Designing a minibinder against an outer-membrane lipoprotein carrier protein

A tyrosine on a loop, with a glutamate just along the chain, is the landmark of this site on the outer-membrane lipoprotein carrier protein from Acidiferrobacter. The starting design, a 67-residue minibinder, set a helix against that tyrosine. Every structure and binding change described here was computed rather than measured, and reflects how a predictive model judged each variant's interface.

Target sequence: MTMMGRRFLRIVLWWTVLMPAPVLGADLARFFATVHTLHGRFTQIVRDRHGHVVSRGHGQVWLERPGRFRWDYAAPYREQIVGHGRQVWLYDPGLAQATRYKASAALGRTPALLLAGDGHLSGLFAVQTLADHDGLRWVRLRPRGHGQGFRWIRIAYRGVRIRRIVVRDAMGQTTDIRLHDLHWNMALPSSTFRFRPPPHTAIVYQ

Starting binder sequence: MRTVHRVRYETPSGMPLPRPFRYLLKRQIDAQDPEPGATILNVGGKRFLVEIEERDGRLVATARQLD

The two are predicted to dock like this:
Amino acid sequence: MTMMGRRFLRIVLWWTVLMPAPVLGADLARFFATVHTLHGRFTQIVRDRHGHVVSRGHGQVWLERPGRFRWDYAAPYREQIVGHGRQVWLYDPGLAQATRYKASAALGRTPALLLAGDGHLSGLFAVQTLADHDGLRWVRLRPRGHGQGFRWIRIAYRGVRIRRIVVRDAMGQTTDIRLHDLHWNMALPSSTFRFRPPPHTAIVYQ
Amino acid sequence: MRTVHRVRYETPSGMPLPRPFRYLLKRQIDAQDPEPGATILNVGGKRFLVEIEERDGRLVATARQLD
Repeated sequence: MTMMGRRFLRIVLWWTVLMPAPVLGADLARFFATVHTLHGRFTQIVRDRHGHVVSRGHGQVWLERPGRFRWDYAAPYREQIVGHGRQVWLYDPGLAQATRYKASAALGRTPALLLAGDGHLSGLFAVQTLADHDGLRWVRLRPRGHGQGFRWIRIAYRGVRIRRIVVRDAMGQTTDIRLHDLHWNMALPSSTFRFRPPPHTAIVYQ
Repeated sequence: MRTVHRVRYETPSGMPLPRPFRYLLKRQIDAQDPEPGATILNVGGKRFLVEIEERDGRLVATARQLD
């Protein structure tokens, strides 16, 4: 019986276990693997590069894998953002106007598109674990490609619960989203993610 | 008094203009009795180049954020 060899192997395994990179991503990977629908509420603050608040919002969010999502902003500046397939609609009912974006151009505008995806984040982003704070784990996503219009996205979570999403755009504007009242894996009506411009709605393609 | 049928909002980053600016811009454009041409508007402390065209009997605008 080789007691010396077993001690050496346990020491090596201890050093391997203390290298946390795979462990730090496990809960976020589990979110993508196990949360197939999500419904919740959000609050949002947008600040300019000088830190001044330029917009506040709140409303509801829905997502359903693969790739379906909806954000509804409440009054006074009502807006619906609906993603289905490779298209994202931005509907401003008070302006009687809808704008259609390619999904690739919408990533920083609606983080739900990211959350509704398949979780292959390291293919699209340089992923960096940040220091924990406020009782949450944080990762930063920086786009690998050009022309995305944002510098980074930070996601805060605990377990599979996404709690906060912060987007910094290329102009230094910050969008800070807090999620609450989350419900997972409940059935959602198929109409939730359907968008058809109402009559007399002007359409802009971007 | 005519109003603009639609507005294309453009930012230097390509990101969407925040909701209050879209609403304020549309209101301010329509309040100025819009006609084809170009002007600069100040909205919410930011400057926008607004270009108005007539297409198919309707006014359409592009509002491009300058700063």

The landmark was target Tyr77, touched by Arg19, Pro20 and Tyr23 of the binder's helix, while binder Arg22 formed salt bridges with target Glu79 and Asp92. The loop before the helix lay against target Arg109, Gly149 and Met171, and the binder's first strand ran beside the target's C-terminal end. Each trial was built on, and compared with, the parent sequence, meaning the best design up to that point.

Trial 1 combined p.Val7Thr and p.Gly14Glu, and predicted binding was far weaker. In the binder's first strand, Val7 had hydrogen bonded through its backbone to target Gln97, while Gly14 in the loop had only grazed target Arg109. The variant could not be placed reliably on the target. Threonine adds polarity, and glutamate adds bulk and charge where there was no side chain, but either mutation could have been responsible.

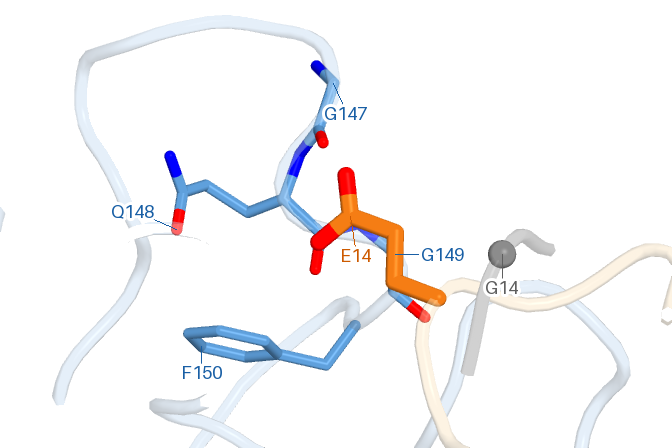
The p.Gly14Glu site is shown with the variant overlaid on the parent's pose, the old residue in gray, the new one in orange, and target Gly147, Gln148, Gly149 and Phe150 in blue. Dashes in these pictures mark polar contacts in a single prediction; the text goes by what most predictions agree on, which may be fewer bonds.

Trial 2, p.Arg6His in the first strand, was predicted to be harmless. Histidine kept the arginine's packing against target Ala202 and Val204 and also reached target Gln97. The added contact brought no clear benefit, so the parent sequence stayed.

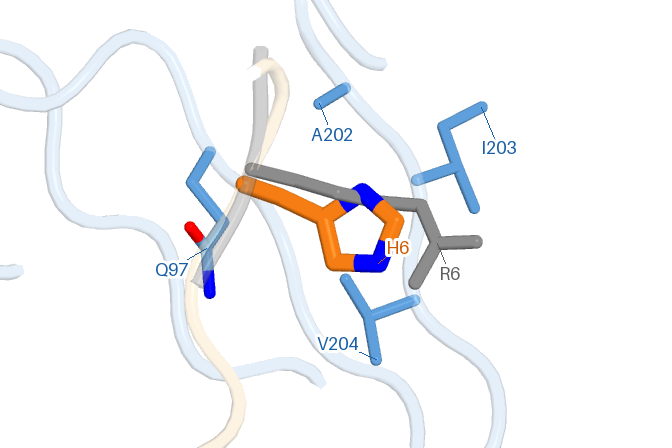
Binder p.Arg6His is shown beside target Gln97, Ala202, Ile203 and Val204.

Trial 3 made p.Arg8Val in the same strand and gave a better predicted binder. Arginine had rested on target Val204 and Gln206 and hydrogen bonded to the backbone of target Tyr205. Valine kept only the Val204 contact, so the contacts do not explain the gain, although valine's preference for strands may have helped. The mutation was carried forward.

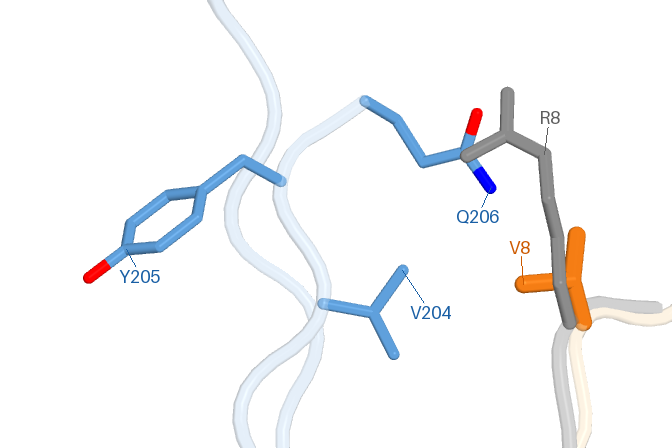
Target Val204, Tyr205 and Gln206 appear next to p.Arg8Val.

Trial 4 put p.Tyr23Arg in the helix, a change predicted to be very harmful. The tyrosine had nestled among target Tyr77, Asp92, Gly94 and Leu95, with hydrogen bonds to the target backbone at Arg78 and Gly94. With arginine, no trustworthy complex emerged. A flexible, charged chain probably could not replace a flat ring that offered both packing and a well-placed hydroxyl.

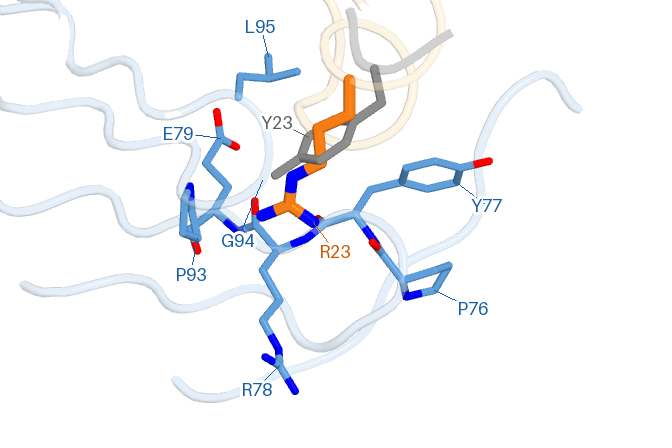
The p.Tyr23Arg variant is superimposed on the parent's pose near target Tyr77, Arg78, Gly94 and Leu95.

Trial 5 paired p.Val7Asn with p.Arg19Ser and produced a much poorer predicted binder, whose position on the target was uncertain. Binder Val7 had made the backbone bond to target Gln97. Binder Arg19 had hydrogen bonded to the target backbone at Arg56 and Tyr77 and lain against target Tyr73, Tyr77 and Glu79. Serine is presumably too short to do the same, but asparagine also suits strands poorly, and the two effects cannot be separated.

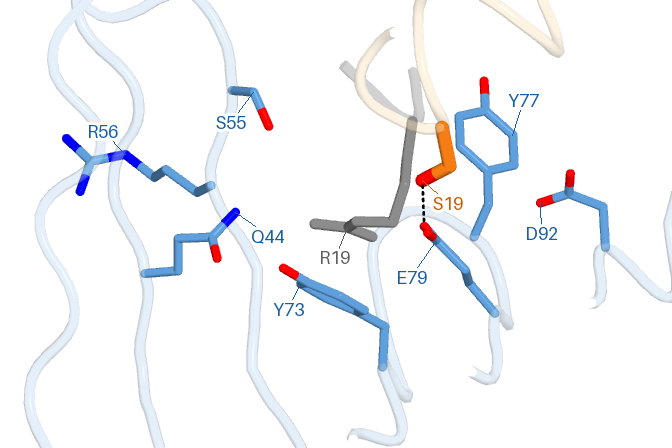
Binder p.Arg19Ser is drawn with target residues including Arg56, Tyr73, Tyr77 and Glu79.

Trial 6 brought together p.Val7Tyr and p.Ser13Val, and predicted binding weakened sharply. In the parent sequence, Val7 bonded to target Gln97, and the loop residue Ser13 brushed target Gly149, Asp169, Ala170 and Met171. Both replacements added bulk, but without a dependable model of the complex, the cause remained open.

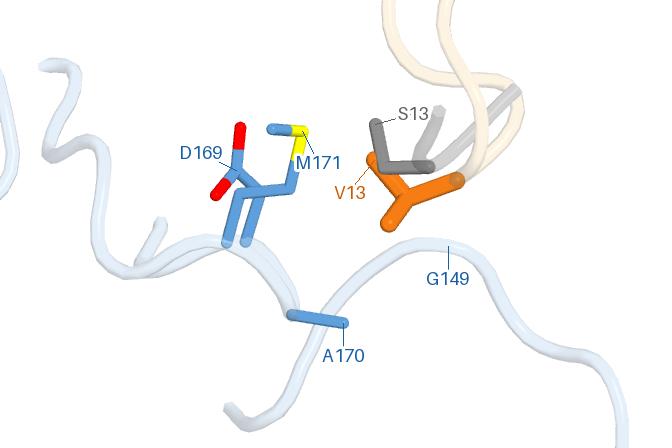
Target Gly149, Asp169, Ala170 and Met171 surround p.Ser13Val.

In trial 7, p.Lys26Ile in the helix was predicted to be severely harmful. Lysine had leaned on target Leu95, which might seem a natural partner for isoleucine, yet the variant had no convincing placement. That modest contact does not account for so large a loss.

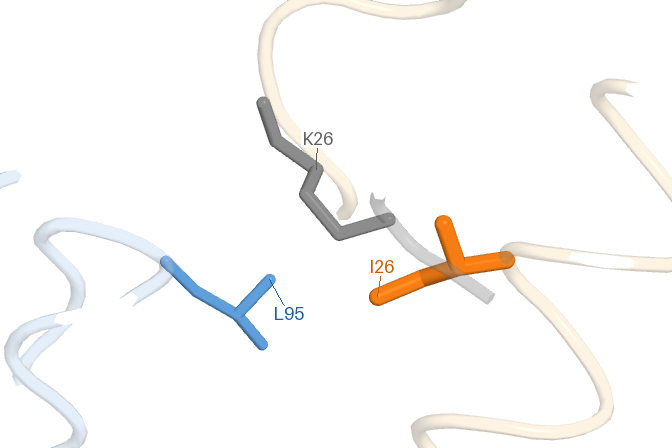
Binder p.Lys26Ile is shown with target Leu95.

Trial 8 introduced p.Arg6Ser, and predicted binding was stronger. Where arginine had packed against target Ala202 and Val204, serine only skimmed those residues and target Gln97. Binder Val8 also lost its contact with target Val204. Lost contacts are no explanation for a gain, but since histidine had been neutral here, a small side chain may simply have been easier to accommodate. Ser6 joined Val8 in the parent sequence.

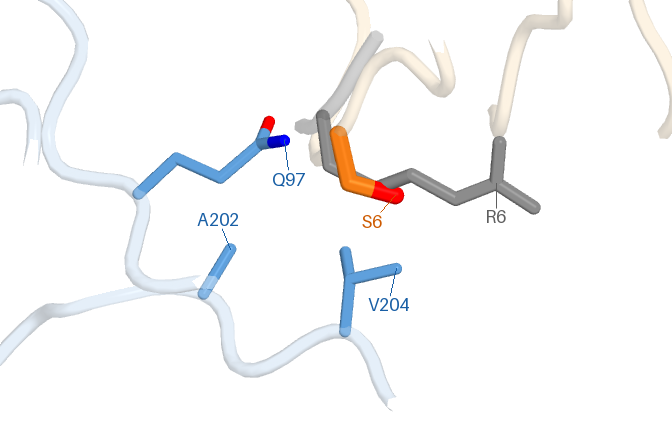
Target Gln97, Ala202 and Val204 are drawn around p.Arg6Ser.

Trial 9, with p.Pro20Glu and p.Ala38Ser, left predicted binding about the same. In the helix, glutamate retained proline's packing against target Ser55 and Tyr77 and added hydrogen bonds to target Ser55 and the backbone of target Arg56. Binder Arg19 also gained a salt bridge with target Glu79. Position 38, in the binder's second strand, had no lasting contact with the target before or after. The cost of stripping water from polar groups may have offset the new bonds, and neither mutation was kept.

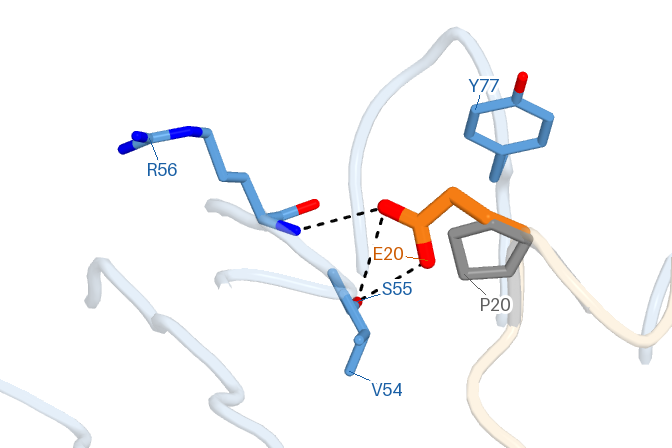
Binder p.Pro20Glu appears beside target Val54, Ser55, Arg56 and Tyr77.

Trial 10 placed p.Pro16Tyr in the loop and yielded a far poorer predicted binder. Proline had touched target Arg109. Tyrosine kept that contact, reached target Leu90 and hydrogen bonded to target Glu79. Elsewhere, however, binder Ser13 lost its packing against target Asp169, and binder Lys46 came close to another positive charge, target Arg49. The large ring may have won its local contacts by shifting the rest of the binder unfavorably.

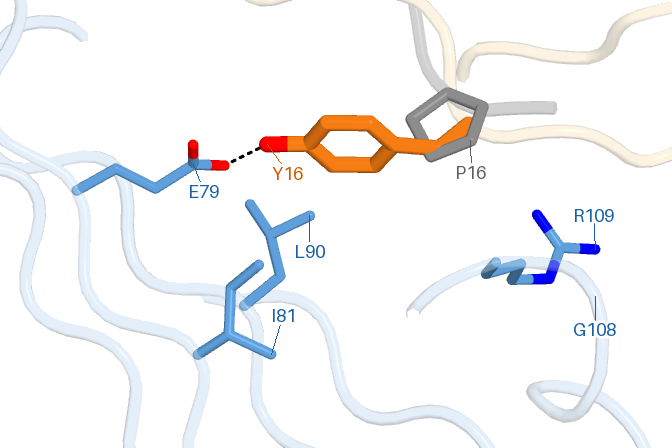
Target Glu79, Ile81, Leu90, Gly108 and Arg109 frame p.Pro16Tyr.

With p.Arg19Pro in trial 11, predicted binding was weaker. Proline still touched target Tyr77, but arginine's hydrogen bonds to the target backbone disappeared, along with its packing against target Tyr73 and Glu79. Binder Met15 also lost contact with target Phe150. Proline has neither arginine's reach nor its hydrogen bond donors, which likely explains the decline.

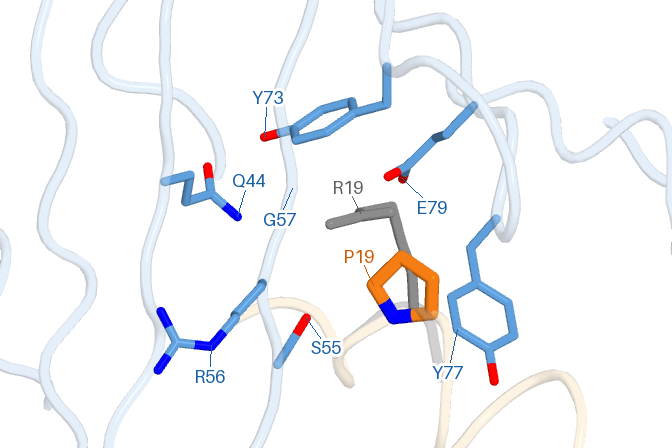
Binder p.Arg19Pro is shown among target residues including Arg56, Tyr73, Tyr77 and Glu79.

Trial 12, p.Ser13Ile, was predicted to be harmful. Serine had sat against target Gly149 and Asp169, and isoleucine extended those contacts to target Ala170 and Met171. Touching more did not mean fitting better, perhaps because a branched, oily side chain is a poor neighbor for a charged aspartate.

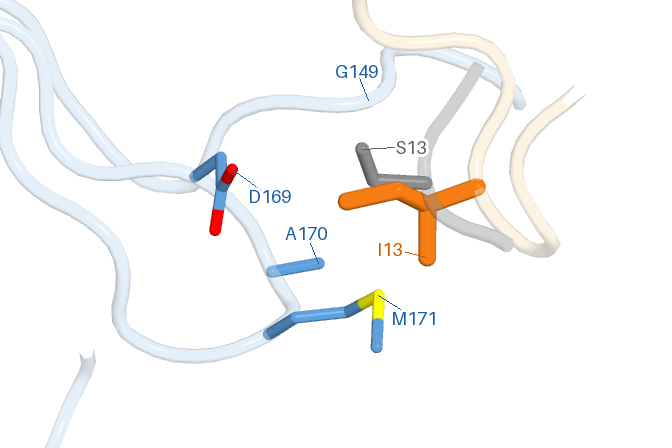
The view of p.Ser13Ile includes target Gly149, Asp169, Ala170 and Met171.

Trial 13 made p.His5Tyr, just before the first strand, with essentially no change in predicted binding. Both rings rested on target Ala202, suggesting that either could serve this small nonpolar contact. The parent sequence kept its histidine.

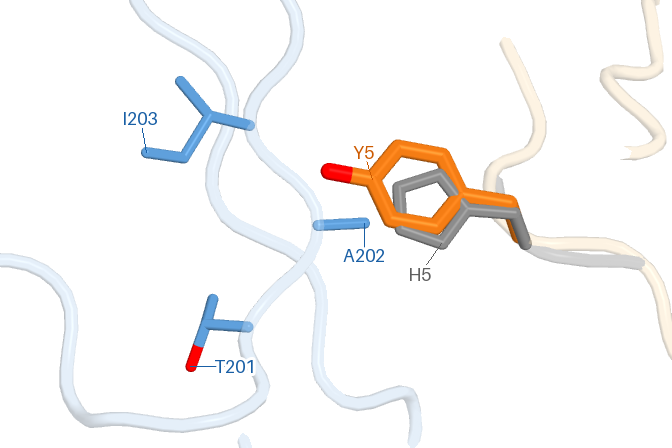
Binder p.His5Tyr is drawn next to target Thr201, Ala202 and Ile203.

Trial 14 combined p.Pro16Leu and p.Lys46Arg, and the result was a better predicted binder. Leucine preserved the loop's contact with target Arg109, added packing against target Leu90, and formed a backbone-to-backbone hydrogen bond with Arg109. Unlike proline, leucine has a backbone NH to donate, and it may have fitted where the larger tyrosine did not. In the binder's third strand, Lys46 had made no consistent contact, whereas Arg46 hydrogen bonded to target Gln173. Either mutation or both could have supplied the gain, and both were carried forward.

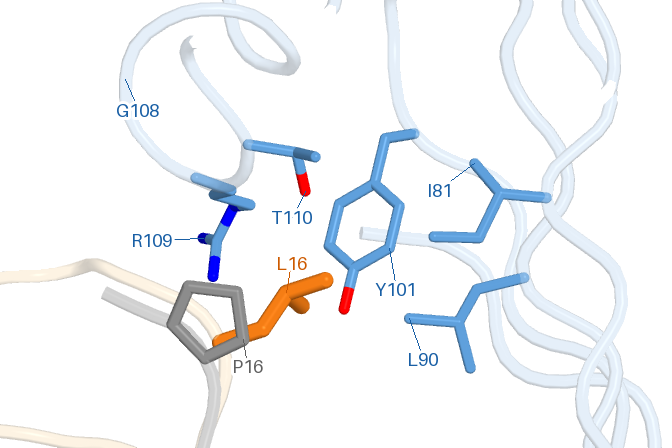
Binder p.Pro16Leu is shown with target residues including Ile81, Leu90, Tyr101 and Arg109.

In trial 15, p.Lys26Glu made predicted binding far weaker. Lysine had packed against target Leu95, and the glutamate variant could not be positioned with confidence. Because isoleucine had also fared badly, lysine's positive charge or long, unbranched chain may have mattered, although the contacts did not show how.

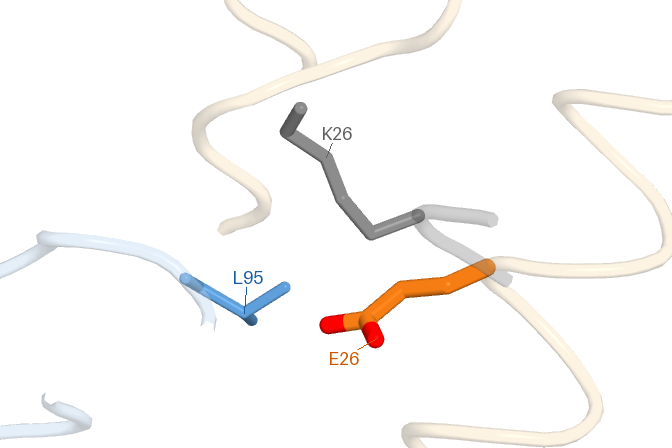
Target Leu95 appears beside p.Lys26Glu.

The best design overall was the variant from trial 14, carrying p.Arg6Ser, p.Arg8Val, p.Pro16Leu and p.Lys46Arg. It was a far better predicted binder than the starting design, and its interface was modelled with confidence.

Final binder sequence: MRTVHSVVYETPSGMLLPRPFRYLLKRQIDAQDPEPGATILNVGGRRFLVEIEERDGRLVATARQLD

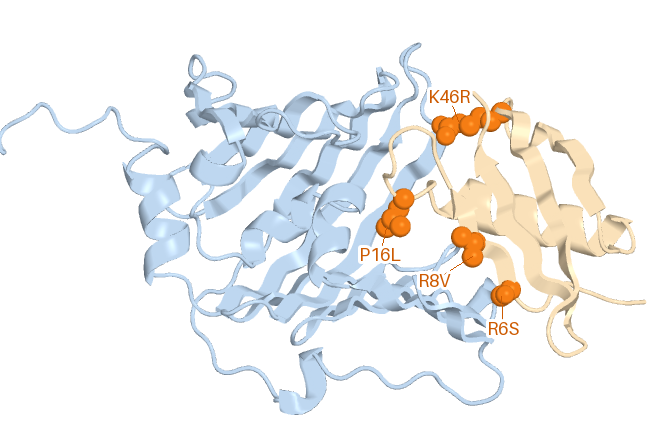
The whole final complex is shown with the target in pale blue, the binder in pale orange, and the side chains that differ from the start as orange spheres.

For this target, the predictions favored a binder helix with Arg19 and Tyr23 packed against target Tyr77 and hydrogen bonded to the target backbone, and with Lys26 beside target Leu95. Replacing any of these three weakened predicted binding. Binder Arg22 paired with target Glu79 and Asp92, Phe21 covered target Val54, and Met15 lay against a largely nonpolar patch including target Pro111, Phe150 and Val167, although these binder residues were never varied. Away from the helix, the predictions preferred small serines at binder positions 6 and 13, valine at 8, and leucine at 16 together with arginine at 46. Positions 5 and 20 tolerated the alternatives tried.

The predictions argued against tyrosine at binder position 16 and a branched, oily residue at 13. They also suggested leaving binder Val7 alone, though it was only ever changed alongside another residue. Extra contacts were an unreliable guide by themselves, and the favored design combined an unchanged helix, a well-fitted loop and only a light touch along the target's C-terminal end.